How does a protein grip a surface that mixes positive charge with nonpolar patches and exposed backbone? This site on 50S ribosomal protein L19, from a Candidatus Rokubacteria bacterium, sets flexible arginines around strands bearing tyrosine, threonine and leucine. A binder must compensate for the water it strips from the polar groups while fitting closely against the rest. Here the binder is a nanobody. All structures and binding effects described are predicted by computation, not measured in a laboratory.

Target sequence: MAKPKPEKKPATPATSRVLPMELKIGDRLVDETGEREVVGRPYTTAGGKNVRVRVQRIGEPGSRHLRTWGAHERISVKRTTAEEGKR

Starting nanobody: EVQLVESGGGLVQPGGSLRLSCAASGFTLSSYDRGWFRQAPGQEREFVALIFAEDGFTDYSDSARGRFTISRDNAKNTVYLQMNSLKPEDTGVYFCAAGKELYTSSDNPYAYWGQGTQVTVSS

Predicted structure:
Amino acid sequence: MAKPKPEKKPATPATSRVLPMELKIGDRLVDETGEREVVGRPYTTAGGKNVRVRVQRIGEPGSRHLRTWGAHERISVKRTTAEEGKR
Amino acid sequence: EVQLVESGGGLVQPGGSLRLSCAASGFTLSSYDRGWFRQAPGQEREFVALIFAEDGFTDYSDSARGRFTISRDNAKNTVYLQMNSLKPEDTGVYFCAAGKELYTSSDNPYAYWGQGTQVTVSS
């Protein structure tokens, strides 16, 4: 049984500047209080003026909470592009 | 056939409370997000409360936060809205909804909707 040698390493996150509605599950947000991961798809509120998304501290589902930004803010995220987009 | 039936509406004085229920029939909705929306005469239907199927996490409109509580009982295929400190501005028809990605959108074409229950807050 021949298997291709695994090439998967922990992906090296690339930093991107995105709008909040462009956030994807698995994106990482870093600030002075730590790193959080996006765990739900973003959605608009306040008639489209704001965007909310569910986030949590890495690996801590009990820390789940909402983050809110203005819909036009640019935010920095670390993103694992290949695996998150396929599965 | 899936049906959502709201109940618990009525006339209440300002400051009063009501508990709305939304029973589902046809099949189990435990994997569906559930929500409450409301519509005043002459206005668009607006988001009130949401509970995510995956984890039971909740979200509320600004006007509902701190006064209303959404909850669910998956065994009874039912979602509830406890409304406290009611104001005349809360008057309207309250609709429950179910969807795989319901969120706060009142125009989701894939959501199931109930027929609504009237809530009137008046002195």

Numbering runs sequentially along each chain and follows no antibody scheme. The nanobody meets the target mainly through its CDR2 and CDR3 loops. Each variant is made from, and compared with, the best design so far, called the template.

## Variant 1: T104S/P109A

In CDR3, Thr104 rests against target Tyr43 and hydrogen-bonds to the backbone of target Thr44, while Pro109 has no lasting contact. The double substitution is predicted to bind more tightly and becomes the template.

Ser104 hydrogen-bonds to target Thr44, and binder residues 103 and 105 now pair their backbones with that residue's backbone, although Tyr103 leaves target Tyr43. This strand-like pairing may explain the gain, which this variant cannot assign to either substitution alone.

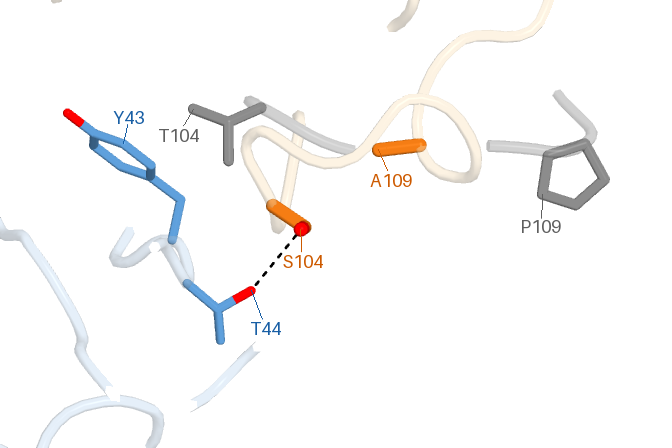
T104S/P109A near target Tyr43 and Thr44, with the old binder laid onto the new pose; old side chains are gray, new ones orange and target residues blue. Each close-up shows one of several predicted models, with close polar atoms joined by dashes; the text follows the consensus of the predictions, so the two can differ.

## Variant 2: S104L

Leucine replaces Ser104, the hydrogen-bond partner of target Thr44. The substitution is expected to hurt greatly, and the model finds no reliable placement for the binder. A bulky side chain may not fit where the two backbones run so close.

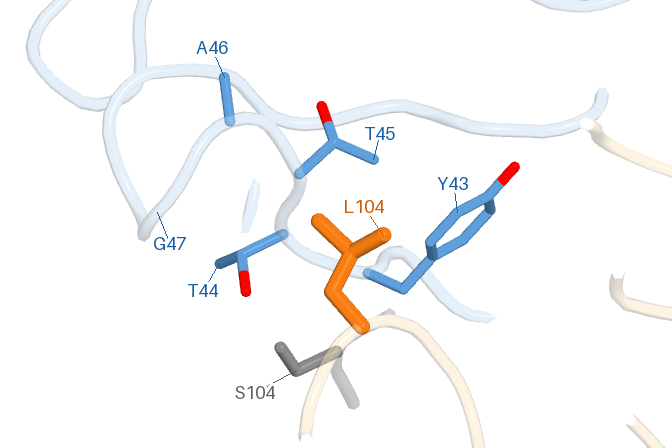
S104L laid onto the template's pose, beside target residues Tyr43 through Gly47.

## Variant 3: D55E

Asp55 in CDR2 forms salt bridges with target Arg54 and Arg64. With glutamate, one methylene longer, the nanobody is predicted to bind more weakly.

Glu55 keeps only the bridge to target Arg64, and binder Glu101 loses its bridge to target Arg41. Since the charge is unchanged, the shorter reach of aspartate probably matters for engaging both arginines.

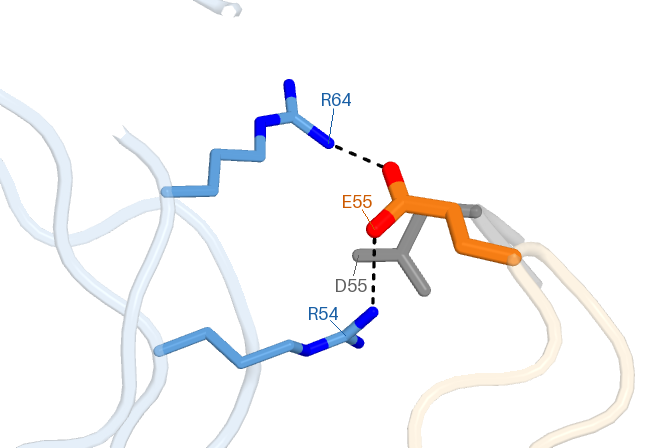
D55E with target Arg54 and Arg64.

## Variant 4: E54D

The neighboring Glu54 has no persistent partner on the target. Shortening it to aspartate is expected to help, and the substitution is carried forward.

Asp54 forms a salt bridge with target Arg54. The shorter, less flexible side chain plausibly holds its carboxylate in place more easily.

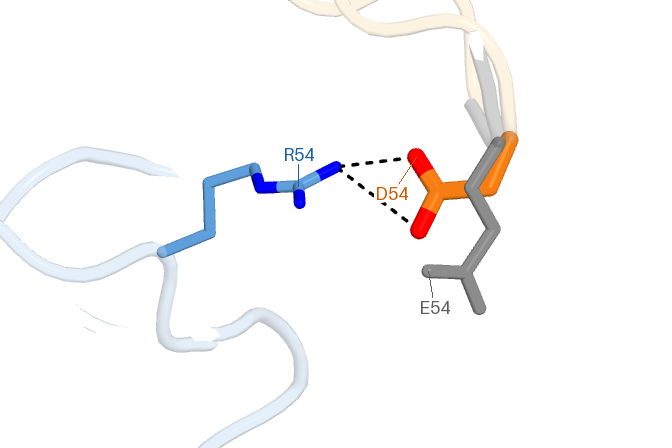
E54D with target Arg54.

## Variant 5: L102N

Leu102 in CDR3 only grazes target Pro42 and Tyr43. With asparagine, similar in size but polar, the design is predicted to bind much more weakly.

No convincing bound arrangement emerges. Such light contacts do not explain so large a loss; perhaps the nonpolar side chain supports the loop's shape.

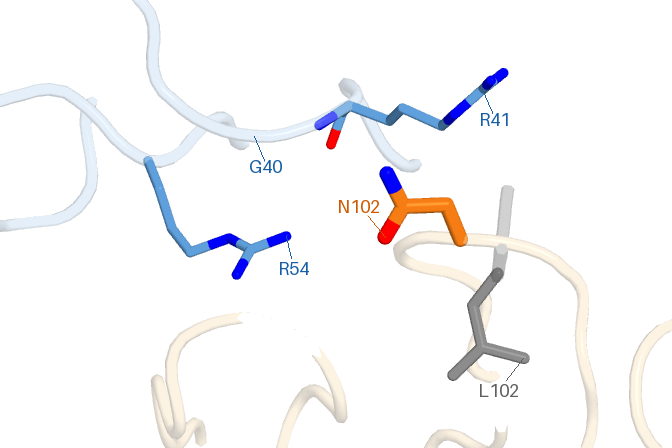
L102N laid onto the template's pose, near target Gly40, Arg41 and Arg54.

## Variant 6: S104T

Ser104, hydrogen-bonded to target Thr44, reverts to the original threonine. This is expected to hurt badly.

Thr104 still bonds to target Thr44, including its backbone, so the contacts leave the loss unexplained. Together with the leucine result, it suggests that even an extra methyl group is poorly accommodated, and that serine contributes to the gain in variant 1.

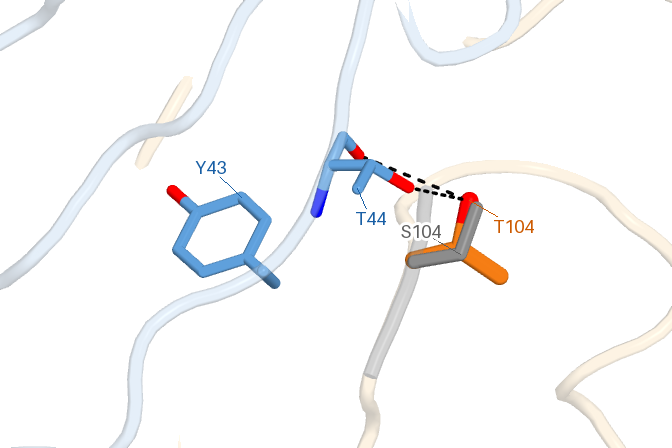
S104T beside target Tyr43 and Thr44.

## Variant 7: L102I/S105I

Leu102 brushes target Pro42 and Tyr43, while Ser105 bonds to the backbone of target Thr44 through both its backbone and its hydroxyl. With isoleucine at both positions, the design is predicted to bind more tightly and takes over as the template.

Ile102 keeps the same light contacts. Ile105 retains the backbone pairing and lies against target Tyr43 and Thr45, and binder Leu50 and Asp59 also gain packing against that tyrosine. Better burial of the ring is a likely reason, though the two substitutions are not separated.

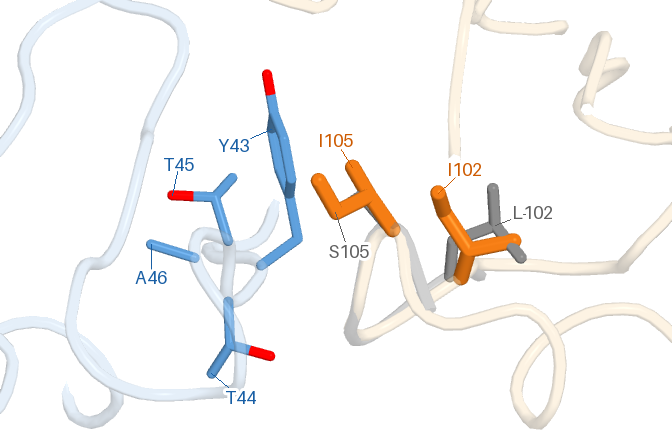
L102I/S105I with target Tyr43, Thr44, Thr45 and Ala46.

## Variant 8: D55S/S104I

Asp55 lies against target Arg54 and Arg64 and bridges both; Ser104 bonds to target Thr44. The variant is predicted to bind far more weakly.

Ser55 has no stable contact, and Ile104 touches target Thr44 without the hydrogen bond. Binder Phe52 and Asp54 trade target Arg54 for target Arg41, which binder Asp33 also engages, while Leu50 leaves target Tyr43. The interface appears to shift, and either substitution could be responsible.

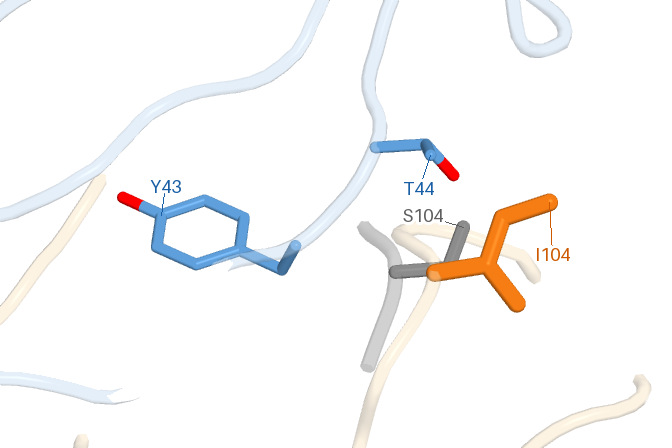
The S104I substitution beside target Tyr43 and Thr44.

## Variant 9: F57S/Y103L

Phe57 in CDR2 spreads across target Arg54, Arg64, His65 and Leu66, whereas Tyr103 holds target Thr44 through its backbone. Replacing both is expected to hurt.

Ser57 reaches only target Arg54. Leu103 keeps the backbone bond and adds contact with target Arg41. Losing the broad aromatic face at 57 is the likelier cause, although the pair cannot establish that.

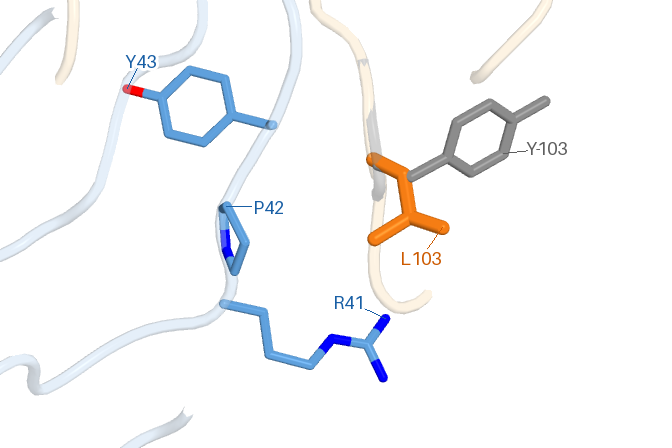
The Y103L substitution with target Arg41, Pro42 and Tyr43.

## Variant 10: I102A

Ile102 makes only glancing contact with target Pro42 and Tyr43. When it is trimmed to alanine, the nanobody is predicted to bind much more weakly.

Ala102 skims target Arg41 and Tyr43, so contacts again explain little. Leucine and isoleucine fare well here while asparagine and alanine do not, which suggests that the loop needs nonpolar bulk.

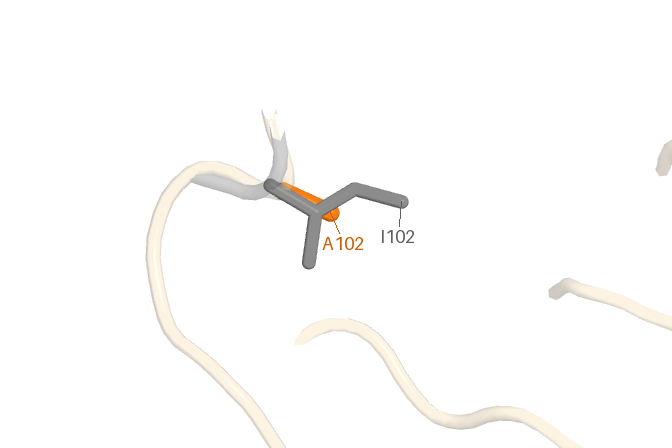
I102A, with no target residue near enough to be drawn.

## Variant 11: Y103I

Tyr103, paired through its backbone with target Thr44, becomes a branched aliphatic residue. Predicted binding is about the same, and the template keeps tyrosine. Ile103 makes the same backbone bond, which presumably needs no aromatic ring.

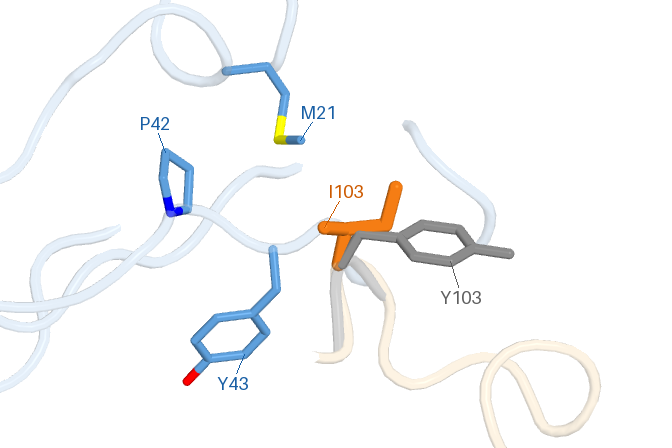
Y103I near target Met21, Pro42 and Tyr43.

## Variant 12: Y103F

Here Tyr103 loses only its hydroxyl, which takes no part in the bond to target Thr44. The substitution is expected to make little difference and is not adopted.

Phe103 preserves the backbone bond, though binder Asp59 loses its packing against target Tyr43. The main chain again seems to be what counts at 103.

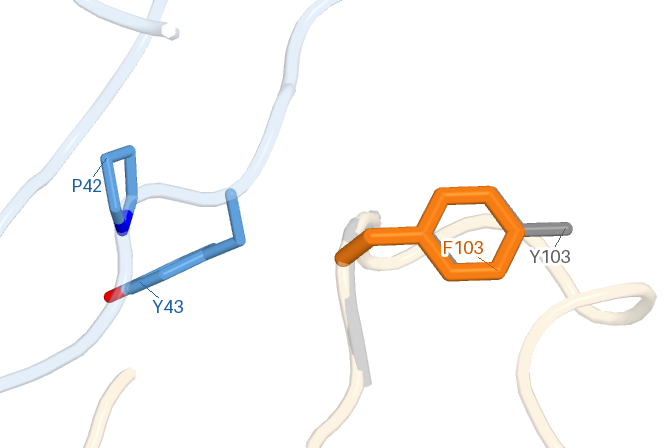
Y103F beside target Pro42 and Tyr43.

## Variant 13: Y103Q/I105D

Tyr103 and Ile105 both pair with the backbone of target Thr44, and Ile105 also covers target Tyr43 and Thr45. With polar replacements, the design is predicted to bind more weakly.

Both backbone pairings survive, and Gln103 adds a hydrogen bond to target Thr44, but Ser104 loses its own. Asp105 touches target Thr45 and no longer target Tyr43. Exchanging nonpolar cover for a charge is a plausible cost, though glutamine may contribute.

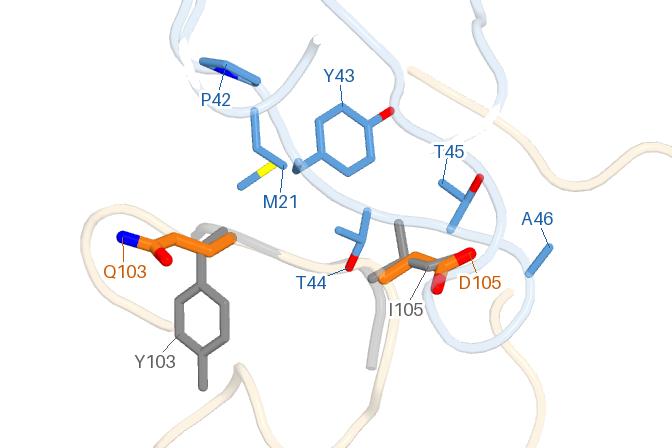
Y103Q/I105D with target Met21 and Pro42 through Ala46.

## Variant 14: L50I/D55I

In CDR2, Leu50 leans on target Tyr43, and Asp55 bridges target Arg54 and Arg64. Putting isoleucine at both positions is expected to hurt severely.

Ile50 loses steady contact, and Ile55 merely grazes target Val39 and Arg64. Binder Phe52 and Asp54 release target Arg54, binder Asp33 and Asp54 bridge to target Arg41, and Phe57 exchanges target His65 for target Val39. The resemblance to variant 8 points toward the missing carboxylate at 55, without isolating it.

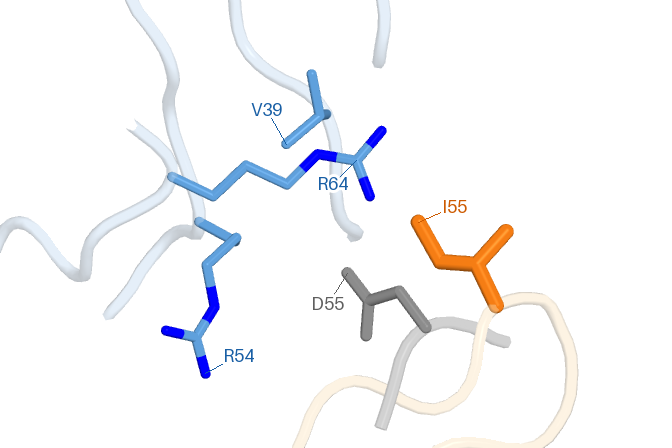
The D55I substitution with target Val39, Arg54 and Arg64.

## Variant 15: F52H/D54E

Phe52 in CDR2 sits against target Tyr43 and Arg54, and Asp54 bridges to the same arginine. This variant is predicted to bind far more weakly, and its position on the target is uncertain.

D54E undoes an earlier gain, while histidine offers a smaller, more polar ring. Both could loosen the hold on target Arg54.

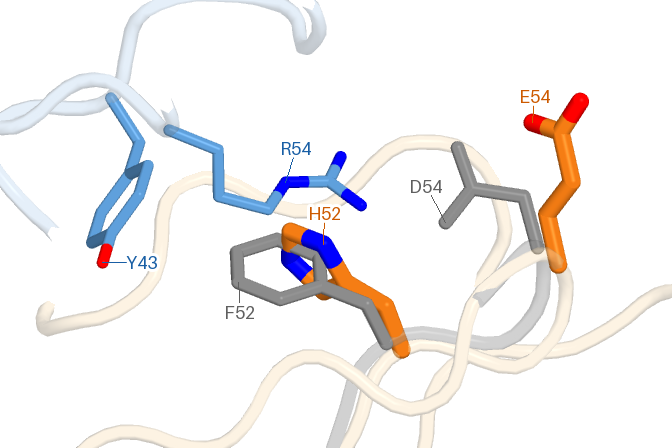
F52H/D54E laid onto the template's pose, with target Tyr43 and Arg54.

## Variant 16: F52A/D59K

Phe52 contacts target Tyr43 and Arg54. Asp59, also in CDR2, nestles among target Tyr43, Arg52 and Leu66, hydrogen-bonding to the tyrosine and forming a salt bridge with the arginine. The two substitutions are expected to hurt greatly.

No dependable complex is modelled. Alanine removes an aromatic surface and lysine would bring positive charge beside target Arg52; either might suffice.

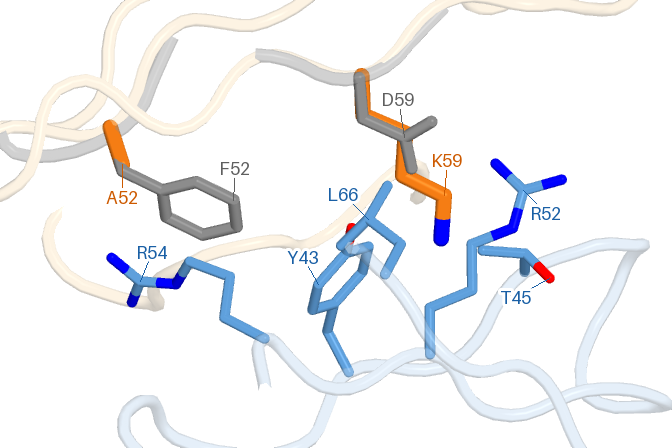
F52A/D59K laid onto the template's pose, with target Tyr43, Thr45, Arg52, Arg54 and Leu66.

## Variant 17: D55S/S104D

This pair removes the acid bridging target Arg54 and Arg64 and introduces one where Ser104 bonds to target Thr44. The design is predicted to bind much more weakly.

Asp104 touches and hydrogen-bonds to target Thr44, but Ser55 finds no steady partner. Binder Phe52 and Asp54 lose target Arg54, and Leu50 loses target Tyr43. New contacts with target Arg41 and Val39 apparently do not compensate. Net charge is unchanged, so its placement probably matters.

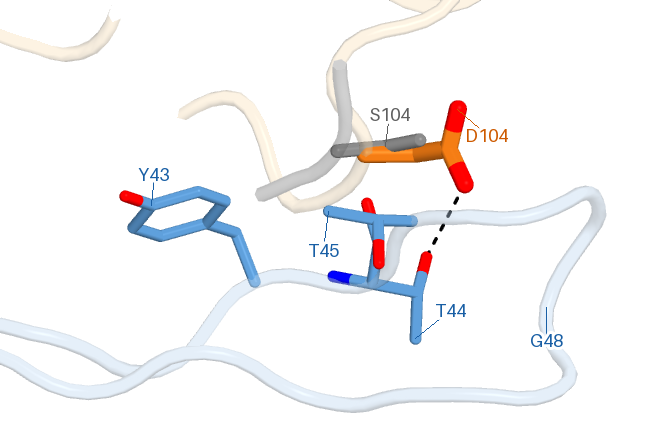
The S104D substitution with target Tyr43, Thr44, Thr45 and Gly48.

## Variant 18: D55S/I102T

Asp55 holds target Arg54 and Arg64, and Ile102 lightly meets target Pro42 and Tyr43. Giving both positions small hydroxyl side chains is expected to hurt a great deal.

The binder cannot be placed with confidence. The lost salt bridges and the reduced nonpolar bulk at 102 may both contribute.

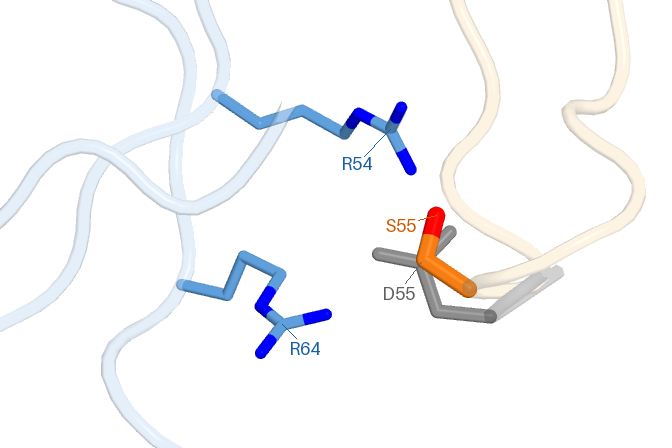
The D55S substitution laid onto the template's pose, with target Arg54 and Arg64.

## Variant 19: F52Y

Phe52, lying against target Tyr43 and Arg54, gains a hydroxyl. The nanobody is predicted to bind far more weakly.

With no trustworthy pose to inspect, the reason is conjecture: the hydroxyl may lack room, or be buried without a hydrogen-bond partner.

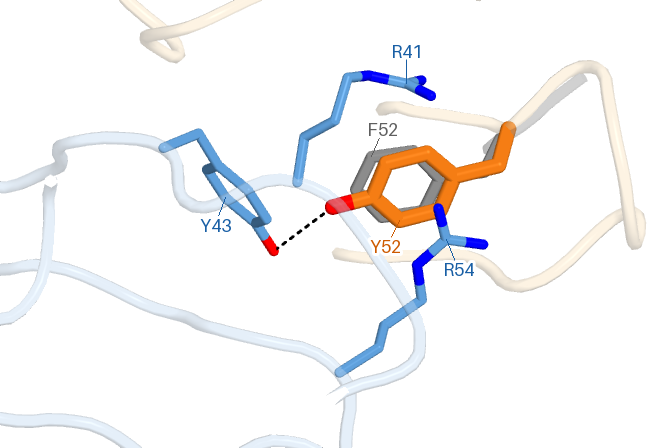
F52Y with target Arg41, Tyr43 and Arg54.

## What this target wants

The best design is variant 7, which carries E54D/L102I/T104S/S105I/P109A. It is predicted to bind much more tightly than the starting nanobody, and its interface is modelled with confidence.

Final sequence: EVQLVESGGGLVQPGGSLRLSCAASGFTLSSYDRGWFRQAPGQEREFVALIFADDGFTDYSDSARGRFTISRDNAKNTVYLQMNSLKPEDTGVYFCAAGKEIYSISDNAYAYWGQGTQVTVSS

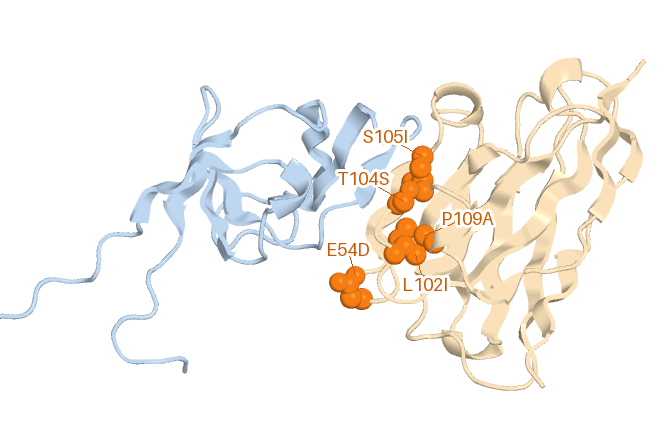
The whole final complex, with the target pale blue, the binder pale orange and side chains that differ from the start as orange spheres.

In CDR2, the predictions favor short acids and plain aromatic rings. Asp54 and Asp55 converge on target Arg54, Asp55 also reaches target Arg64, and Asp59 joins target Arg52 and Tyr43. Phe52 and Phe57 provide flat packing surfaces, and Leu50 helps cover the target tyrosine. The evidence for positions 50, 57 and 59 comes only from contacts and paired substitutions.

In CDR3, they favor backbone pairing of residues 103 and 105 with target Thr44, with a small serine between them. Sizeable aliphatic residues appear to suit 102 and 105, and Glu101 bridges to target Arg41. Position 103 accepts tyrosine, phenylalanine or isoleucine about equally.

The predictions argue against lengthening the acids at 54 and 55, removing the charge at 55, replacing Phe52, enlarging Ser104, or making 102 small or polar. On this surface, a single added methyl or hydroxyl can carry a large predicted cost.